# Designing an antibody Fv against an HMA domain-containing protein

The target is an HMA domain-containing protein from Neisseriaceae.

Target sequence: MSQSKMTITGLSNKADADKVAENTASVVGVKFVNVNYEQGFAIITHGDDFDAEAFKAAVNNLGFTAA

Starting Fv, numbered sequentially along each chain: VH: EVKLQESGAELVKPGASVKLSCKASGYIDDFFIIDWVKQRPGQGLEWIGNILFKFRVTNYNEKFKNKATLTVDTSSSTAYMQLSSLTSDDSAVYYCARDPAGVDDSDDDDSDFWGQGTSVTVSS VL: DIVMTQSQKFMSTSVGDRVSITCKASQNGAKYMSWYQQKPGKSPKPLIYWGKKRHTGVPDRFTGSRSGTDFTLTISNVQSEDLADYFCEQLQYGKFTFGAGTKLELK

Structure prediction before any mutation:
């Protein structure tokens, strides 16, 4: 189990952070997602099978930009 | 197995600051997270905030964001909480606890999740 | 902000009984529920984390369950050492919320 940090641009408020967390929780390998909309990042607690590209795609599909 | 050892009791004056420590001993994973919790006598538990050791990312309860400052020294595996501008309302026992989000299903469940608590008394 | 409500502040029971302590989240999305036991003068001890996993050394008479936003700690065959305060905790979006606690007392 590890943690990864991803920059997310386009977050404006708590509702945006909630939307990201809700829509990324089912990505393969994701155990927990901490989204900080004020500083524009997510911390992902995940297993070794974490699909980082699927995570980024889920964020991008919501209209935000994950890096 | 992880054990949490908190610093000793504090007697402090109103308006002062205090810095509490929580030393983690044993194997510390990259995903280690420490929560800080306040409990006044006869009261329930109030979450203050947490700190993620790897990235030093902090999350605060809005009530405490101007009261508490959380830091970590990863070389000594020690988390710190500074409480500022102390008043009698800050008199409480303060716990550090290992966050369940930072616990692997395959981890040794014999680990201590909570420290023994640090009593802070603000003299009046 | 998420509010965790334990509507029962006190529950009376007898040894051998089955009791259920409930905790209600104000919003959906809570899959990271934990339960803690606290005895007077002691630190809280984890019972259940991730909604269902018993911590090591916790007897199998303690079980956690969920229905929507309702979370339940069930203690079957209550023993005298189970008389304590019980707190739920829910993690959402990097923030934690505790219930106010339920005190389990012997009749």
């Amino acid at each position: 189990m590890s943690q990864s940090k991803m920059t997310i641009t386009g977050l404006s408020n708590k509702a945006d952070a909630d939307k990201v967390a809700e829509n990324t929780a089912s990505v393969v390998g994701v155990k927990f997602v901490n989204v900080n909309y004020e500083q524009g990042f997510a911390i992902i607690t995940h297993g070794d099978d974490f699909d980082a590209e699927a995570f980024k795609a889920a964020v991008n599909n919501l209209g935000f930009t994950a890096a | 197995e992880v054990k949490l050892q908190e610093s000793g009791a504090e007697l402090v004056k109103p308006g002062a600051s205090v810095k509490l420590s929580c030393k983690a001993s044993g194997y510390i994973d990259d995903f280690f997270i420490i929560d800080w919790v306040k409990q006044r006598p006869g009261q329930g538990l109030e979450w203050i905030g947490n700190i993620l050791f790897k990235f030093r990312v902090t999350n605060y309860n809005e009530k405490f964001k101007n009261k508490a400052t959380l830091t970590v020294d990863t070389s000594s595996s020690t988390a710190y909480m500074q409480l500022s501008s102390l008043t009698s309302d800050d008199s409480a026992v303060y716990y550090c606890a290992r966050d369940p989000a930072g616990v692997d299903d395959s981890d040794d469940d014999d680990s201590d999740f909570w420290g023994q608590g640090t009593s802070v008394t603000v003299s009046s | 902000d998420i509010v965790m409500t334990q509507s029962q502040k006190f529950m009376s029971t007898s040894v051998g009984d089955r009791v259920s302590i409930t905790c209600k989240a104000s919003q959906n999305g809570a899959k990271y529920m934990s339960w803690y036991q606290q005895k007077p003068g002691k630190s809280p001890k984890p019972l259940i984390y991730w909604g269902k996993k018993r911590h090591t050394g916790v007897p199998d008479r303690f079980t956690g369950s969920r229905s929507g936003t309702d979370f339940t700690l069930t203690i079957s065959n209550v023993q005298s050492e189970d008389l304590a305060d019980y707190f739920c905790e829910q993690l959402q979006y990097g923030k934690f919320t505790f219930g106010a606690g339920t005190k389990l007392e012997l009749k």

All structures and binding outcomes here are computed predictions, with nothing measured in the lab.

## The heavy loops and light CDR3

What happens on changing heavy phenylalanine 31 to aspartate, lysine 54 to glycine, alanine 101 to isoleucine and aspartate 105 to proline? This candidate ranks lower, so the starting design remains the baseline, the best so far. There, heavy Phe31 rests on target Met1 and Gln3, heavy Lys54 hydrogen-bonds to the Gln3 backbone, heavy Ala101 meets target Phe32, and heavy Asp105 grazes target Lys31. The candidate has no reliable predicted placement, so its contacts cannot single out a cause.

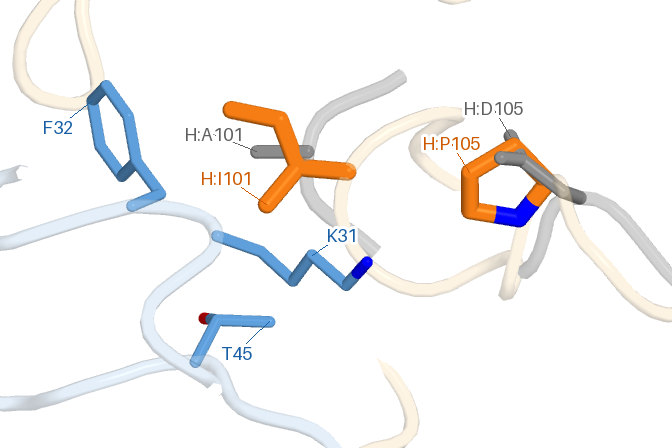
Heavy alanine 101 to isoleucine and aspartate 105 to proline, with old side chains gray, new ones orange, and target Lys31, Phe32 and Thr45 blue. Each close-up shows one of several predicted models, with close polar atoms joined by dashes; the text counts only contacts that most of the models share.

How about heavy arginine 56 to aspartate with light glutamine 92 to phenylalanine? The pair ranks higher and joins the baseline. Neither position holds a steady target contact before or after, leaving the gain unexplained.

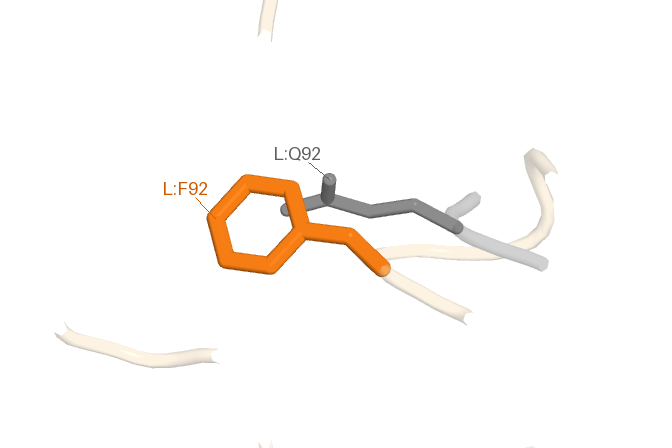
Light glutamine 92 to phenylalanine, with no target residue near enough to draw.

What comes of heavy valine 57 to proline, alanine 101 to isoleucine and aspartate 104 to arginine, plus light tyrosine 93 to valine? The result ranks far lower. In the baseline, heavy Val57 covers target Phe41 and Ile43, and heavy Asp104 meets target Met1. Light Tyr93 lies along the target helix at Asp18, Ala21 and Glu22, hydrogen-bonding to the last. The new pose is uncertain, but valine cannot make that bond, and proline may distort heavy CDR2.

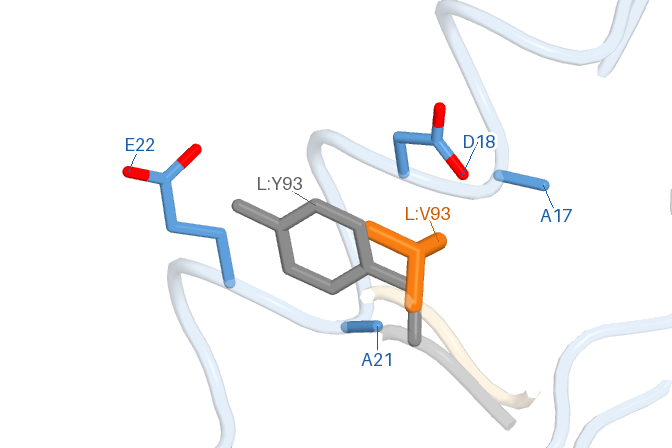
Light tyrosine 93 to valine, overlaid on the baseline pose beside target Asp18, Ala21 and Glu22.

## Along the target's strands and helix

Where does a candidate land with heavy leucine 52 to valine, valine 57 to tryptophan and valine 103 to tryptophan, plus light tryptophan 50 to glutamine? It ranks far lower. The baseline's heavy Leu52 and Val57 share target Ile43, while light Trp50 and the backbone of heavy Val103 hold target Lys31. Such changes in size could spoil both patches, though no dependable pose confirms it.

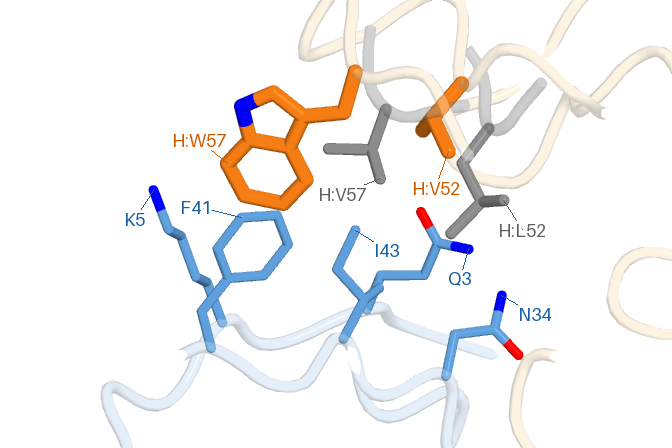
Heavy valine 57 to tryptophan and leucine 52 to valine, near target Asn34, Phe41 and Ile43.

What about heavy phenylalanine 55 to leucine and glycine 102 to leucine, with light tyrosine 32 to phenylalanine and tyrosine 93 to arginine? Together they rank far lower. Heavy Phe55 ordinarily spans target Gln3, Ser4, Lys5 and Ile43, whereas heavy Gly102 and light Tyr32 only skim the target. A flat ring may cover those strands better than leucine does, but light Tyr93 also changes, and the new contacts are unresolved.

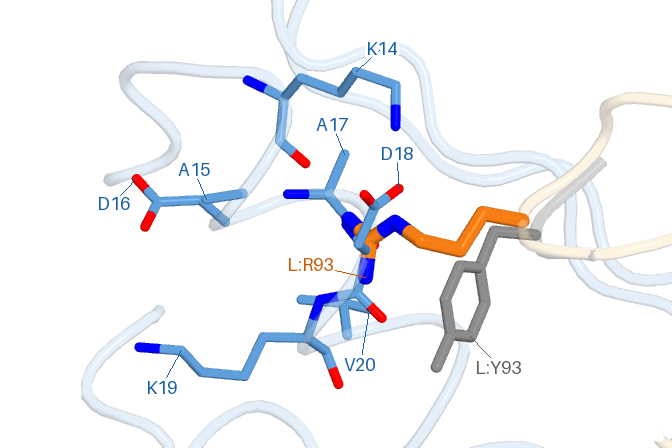
Light tyrosine 93 to arginine, overlaid on the baseline pose beside target Lys14 through Val20.

How do heavy phenylalanine 31 to leucine, isoleucine 33 to alanine and valine 103 to threonine fare with light glycine 94 to proline? They rank lower. Heavy Leu31 and Ala33 make no lasting contact, and heavy Thr103 lacks valine's backbone hydrogen bond to target Lys31. Light Tyr32 gains contact with target Phe32, but losses elsewhere include the salt bridge from heavy Lys65 to target Glu38, suggesting a wider loosening.

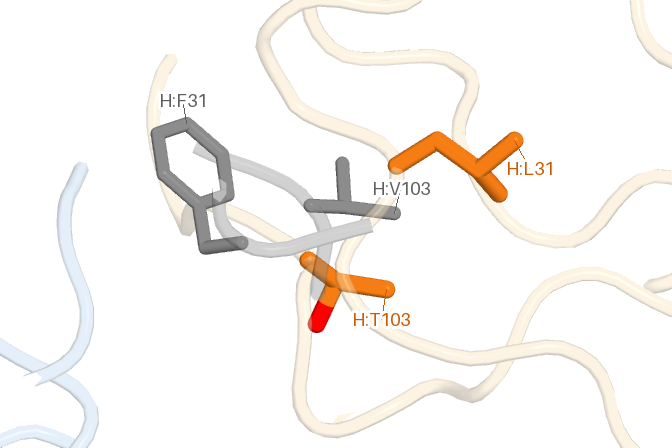
Heavy phenylalanine 31 to leucine and valine 103 to threonine, with the old binder overlaid on the new pose and no target residue near enough to draw.

What follows from heavy phenylalanine 31 to tyrosine, phenylalanine 55 to isoleucine and glycine 102 to alanine, plus light glycine 94 to glutamate? This set ranks far lower, and its placement is uncertain. Both heavy rings beside target Gln3 are altered. Light Gly94 also sits near target Phe32, Val33 and Asn34, where a long, charged side chain might fit poorly.

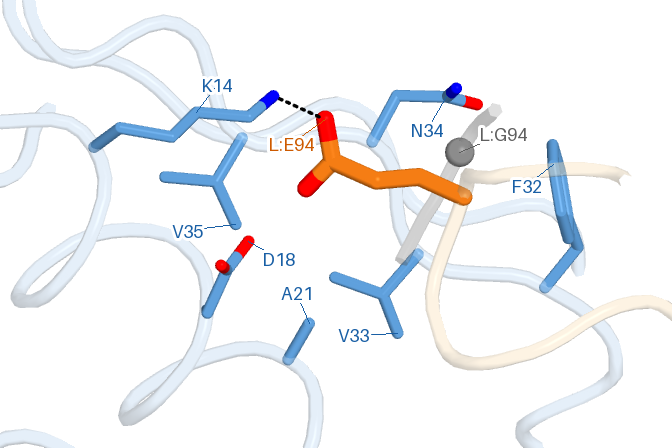
Light glycine 94 to glutamate, near target Phe32, Val33, Asn34 and Val35.

And heavy phenylalanine 31 to serine with phenylalanine 55 to valine? These two replacements suffice to rank far lower. No trustworthy pose emerges, but the smaller side chains probably cannot cover the target's N-terminal stretch as the rings do.

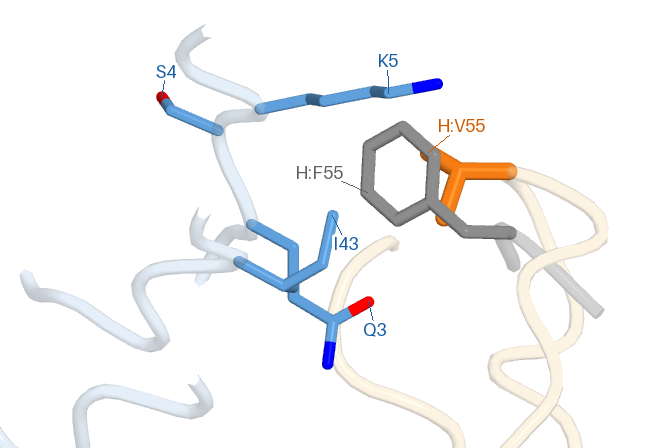
Heavy phenylalanine 55 to valine, beside target Gln3, Ser4, Lys5 and Ile43.

What is the effect of heavy phenylalanine 55 to leucine, glycine 102 to arginine and valine 103 to phenylalanine, with light tyrosine 93 to asparagine? The candidate ranks lower. It gives up one ring on the target's strands and another on its helix, a plausible cost, although the predicted complex is too uncertain to show it.

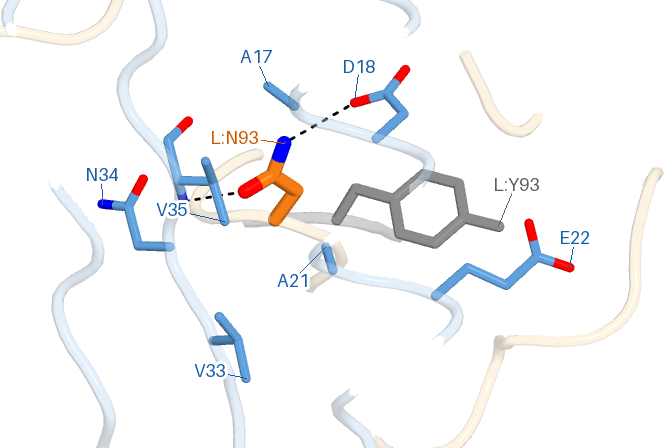
Light tyrosine 93 to asparagine, near target Asp18, Ala21, Glu22 and Val35.

## Around target Lys31, Phe32 and Gln3

How does heavy aspartate 105 to threonine combine with light tyrosine 32 to phenylalanine? The combination ranks lower and lacks a clear pose. Both original residues only brush target Lys31, yet removing a negative charge and a hydroxyl may make the surroundings less welcoming to that lysine.

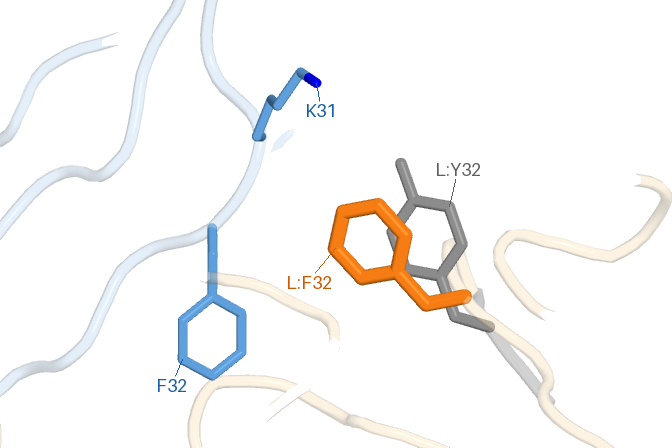
Light tyrosine 32 to phenylalanine, beside target Lys31 and Phe32.

What about heavy leucine 52 to tyrosine and alanine 101 to isoleucine, with light glycine 94 to serine and phenylalanine 96 to serine? This candidate ranks far higher, and all four replacements enter the baseline. Heavy Tyr52 keeps leucine's contact with target Ile43 while reaching Gln3 and hydrogen-bonding to Asn34, which also gains a bond from heavy Asn59. Heavy Ile101 extends beyond target Phe32 to Thr45. The light serines make little or no contact, and light Asp1 loses its salt bridge to target Lys14.

Fuller coverage of the strands probably explains the gain, though no replacement is tested alone. Heavy Ile101 also appears in two lower-ranking candidates, so a group's result is no verdict on each member.

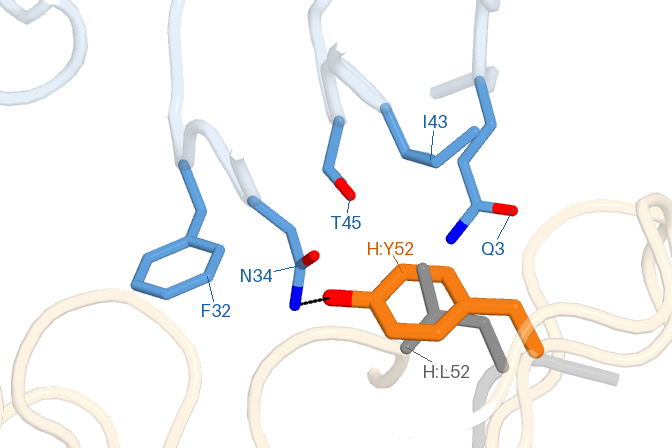
Heavy leucine 52 to tyrosine, among target Gln3, Asn34 and Ile43.

Where do heavy phenylalanine 31 to glutamate and isoleucine 101 to leucine leave the design? It ranks far lower. Heavy Glu31 adds a hydrogen bond to the target's Gln3 backbone but trades Met1 for Ser2, and heavy Leu101 no longer reaches target Thr45. The salt bridge to target Glu38 also goes. The added bond apparently cannot repay these losses.

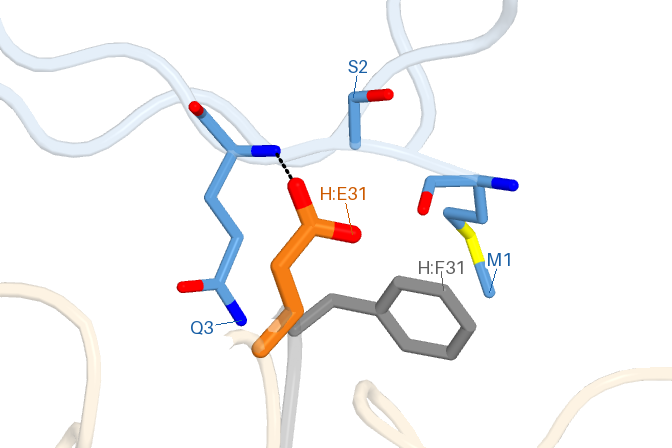
Heavy phenylalanine 31 to glutamate, beside target Met1, Ser2 and Gln3.

What happens with heavy phenylalanine 31 to aspartate and valine 103 to tyrosine, plus light lysine 31 to isoleucine and leucine 91 to arginine? They rank far lower. Heavy Asp31 still touches target Gln3 but loses the backbone hydrogen bond and the Met1 contact, and the bridge to target Glu38 disappears again. Light Arg91 preserves contact with target Phe32, so the heavy-chain losses seem the likelier cause.

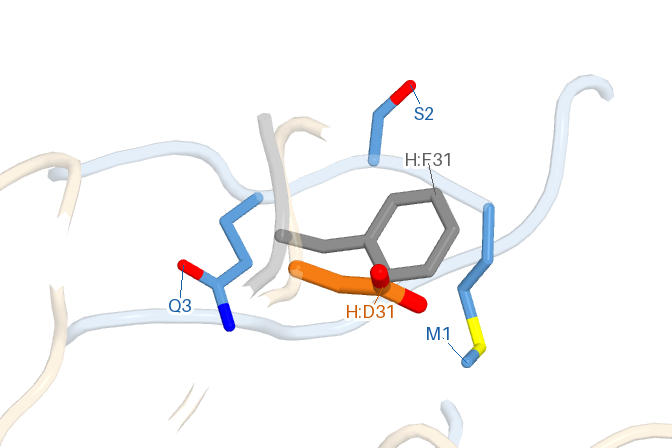
Heavy phenylalanine 31 to aspartate, beside target Met1, Ser2 and Gln3.

## The light loops and the target helix

How does the design respond to light glycine 29 to lysine, alanine 30 to arginine, leucine 91 to lysine and tyrosine 93 to serine? It ranks far higher and becomes the baseline. Previously idle positions now engage the helix: light Lys29 forms a salt bridge with target Asp18 and touches Glu22, while light Arg30 rests on target Ala25 and bonds to Glu22 through its own backbone. Positive charge plausibly suits this acidic patch.

Light Lys91 retains target Phe32, and light Ser93 hydrogen-bonds to the backbone of target Val35, though light Tyr32 loses its bond to the target's Lys31 backbone. Meanwhile light Phe92, carried forward from earlier, takes over tyrosine's contacts with target Asp18, Ala21 and Glu22. That handover may be why losing the tyrosine is tolerated here.

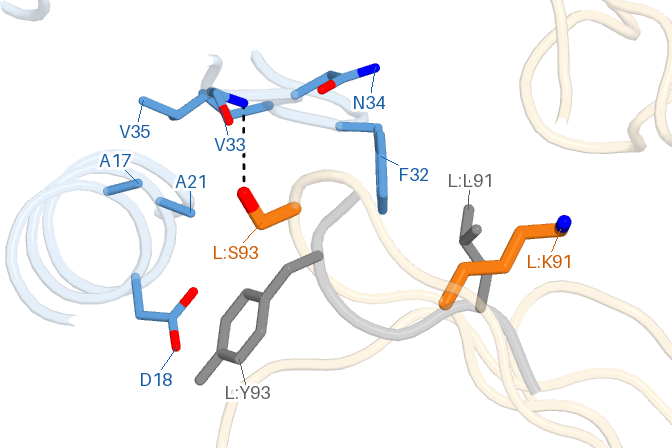
Light tyrosine 93 to serine and leucine 91 to lysine, near target Asp18, Ala21, Phe32 and Val35.

What comes of heavy phenylalanine 55 to methionine with light lysine 91 to leucine, serine 93 to phenylalanine and serine 94 to asparagine? The candidate ranks far lower, and the baseline stands. With no reliable pose, the reasons are tentative: methionine lacks the ring that covers the target's strands, and light Phe93 has no hydroxyl for target Val35 and could crowd light Phe92.

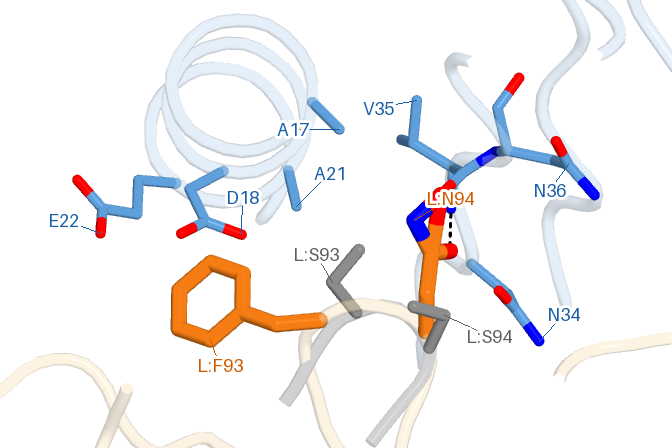
Light serine 93 to phenylalanine and serine 94 to asparagine, near target Asp18, Glu22, Asn34 and Val35.

## The whole interface

The best design combines heavy Tyr52, Asp56 and Ile101 with light Lys29, Arg30, Lys91, Phe92, Ser93, Ser94 and Ser96. It ranks far higher than the start, and its interface is predicted with confidence.

Its sequence: VH: EVKLQESGAELVKPGASVKLSCKASGYIDDFFIIDWVKQRPGQGLEWIGNIYFKFDVTNYNEKFKNKATLTVDTSSSTAYMQLSSLTSDDSAVYYCARDPIGVDDSDDDDSDFWGQGTSVTVSS VL: DIVMTQSQKFMSTSVGDRVSITCKASQNKRKYMSWYQQKPGKSPKPLIYWGKKRHTGVPDRFTGSRSGTDFTLTISNVQSEDLADYFCEQKFSSKSTFGAGTKLELK

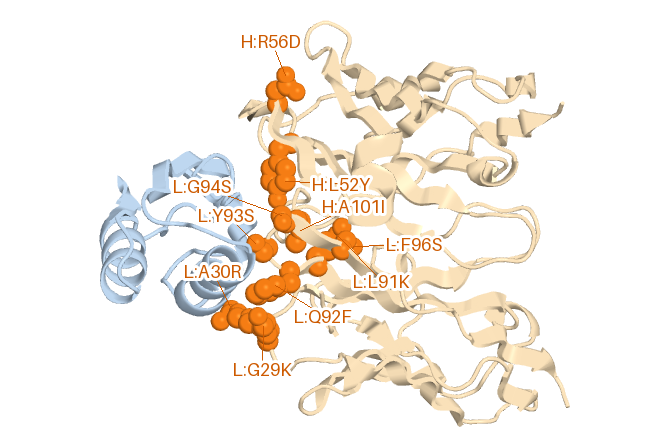
The final complex, with the target pale blue, the binder pale orange and side chains that differ from the start as orange spheres.

On the target's N-terminus and strands, the predictions favor aromatic and hydrophobic side chains from the heavy chain: Phe31 over target Met1 and Gln3, Phe55 across Gln3 to Lys5, Val57 on Phe41 and Ile43, and Ile101 between Phe32 and Thr45. Heavy Tyr52 supplies both a ring and a hydrogen bond to target Asn34.

On the helix, they favor basic residues at light 29 and 30 and a ring at light 92, with a small polar neighbor at light 93 reaching target Val35. Light Tyr32 and Lys91 flank target Phe32, and light Trp50 rests against target Lys31. Modelled salt bridges link heavy Lys65, heavy Asp105 and light Asp1 to target Glu38, Lys31 and Lys14, respectively.

The predictions argue most consistently against replacing heavy Phe31 or Phe55. Enlarging heavy Gly102, replacing heavy Val57, Val103 or Asp105, and removing the hydroxyl of light Tyr32 also always accompany lower ranks. Since replacements come in groups, these preferences describe combinations more firmly than single residues.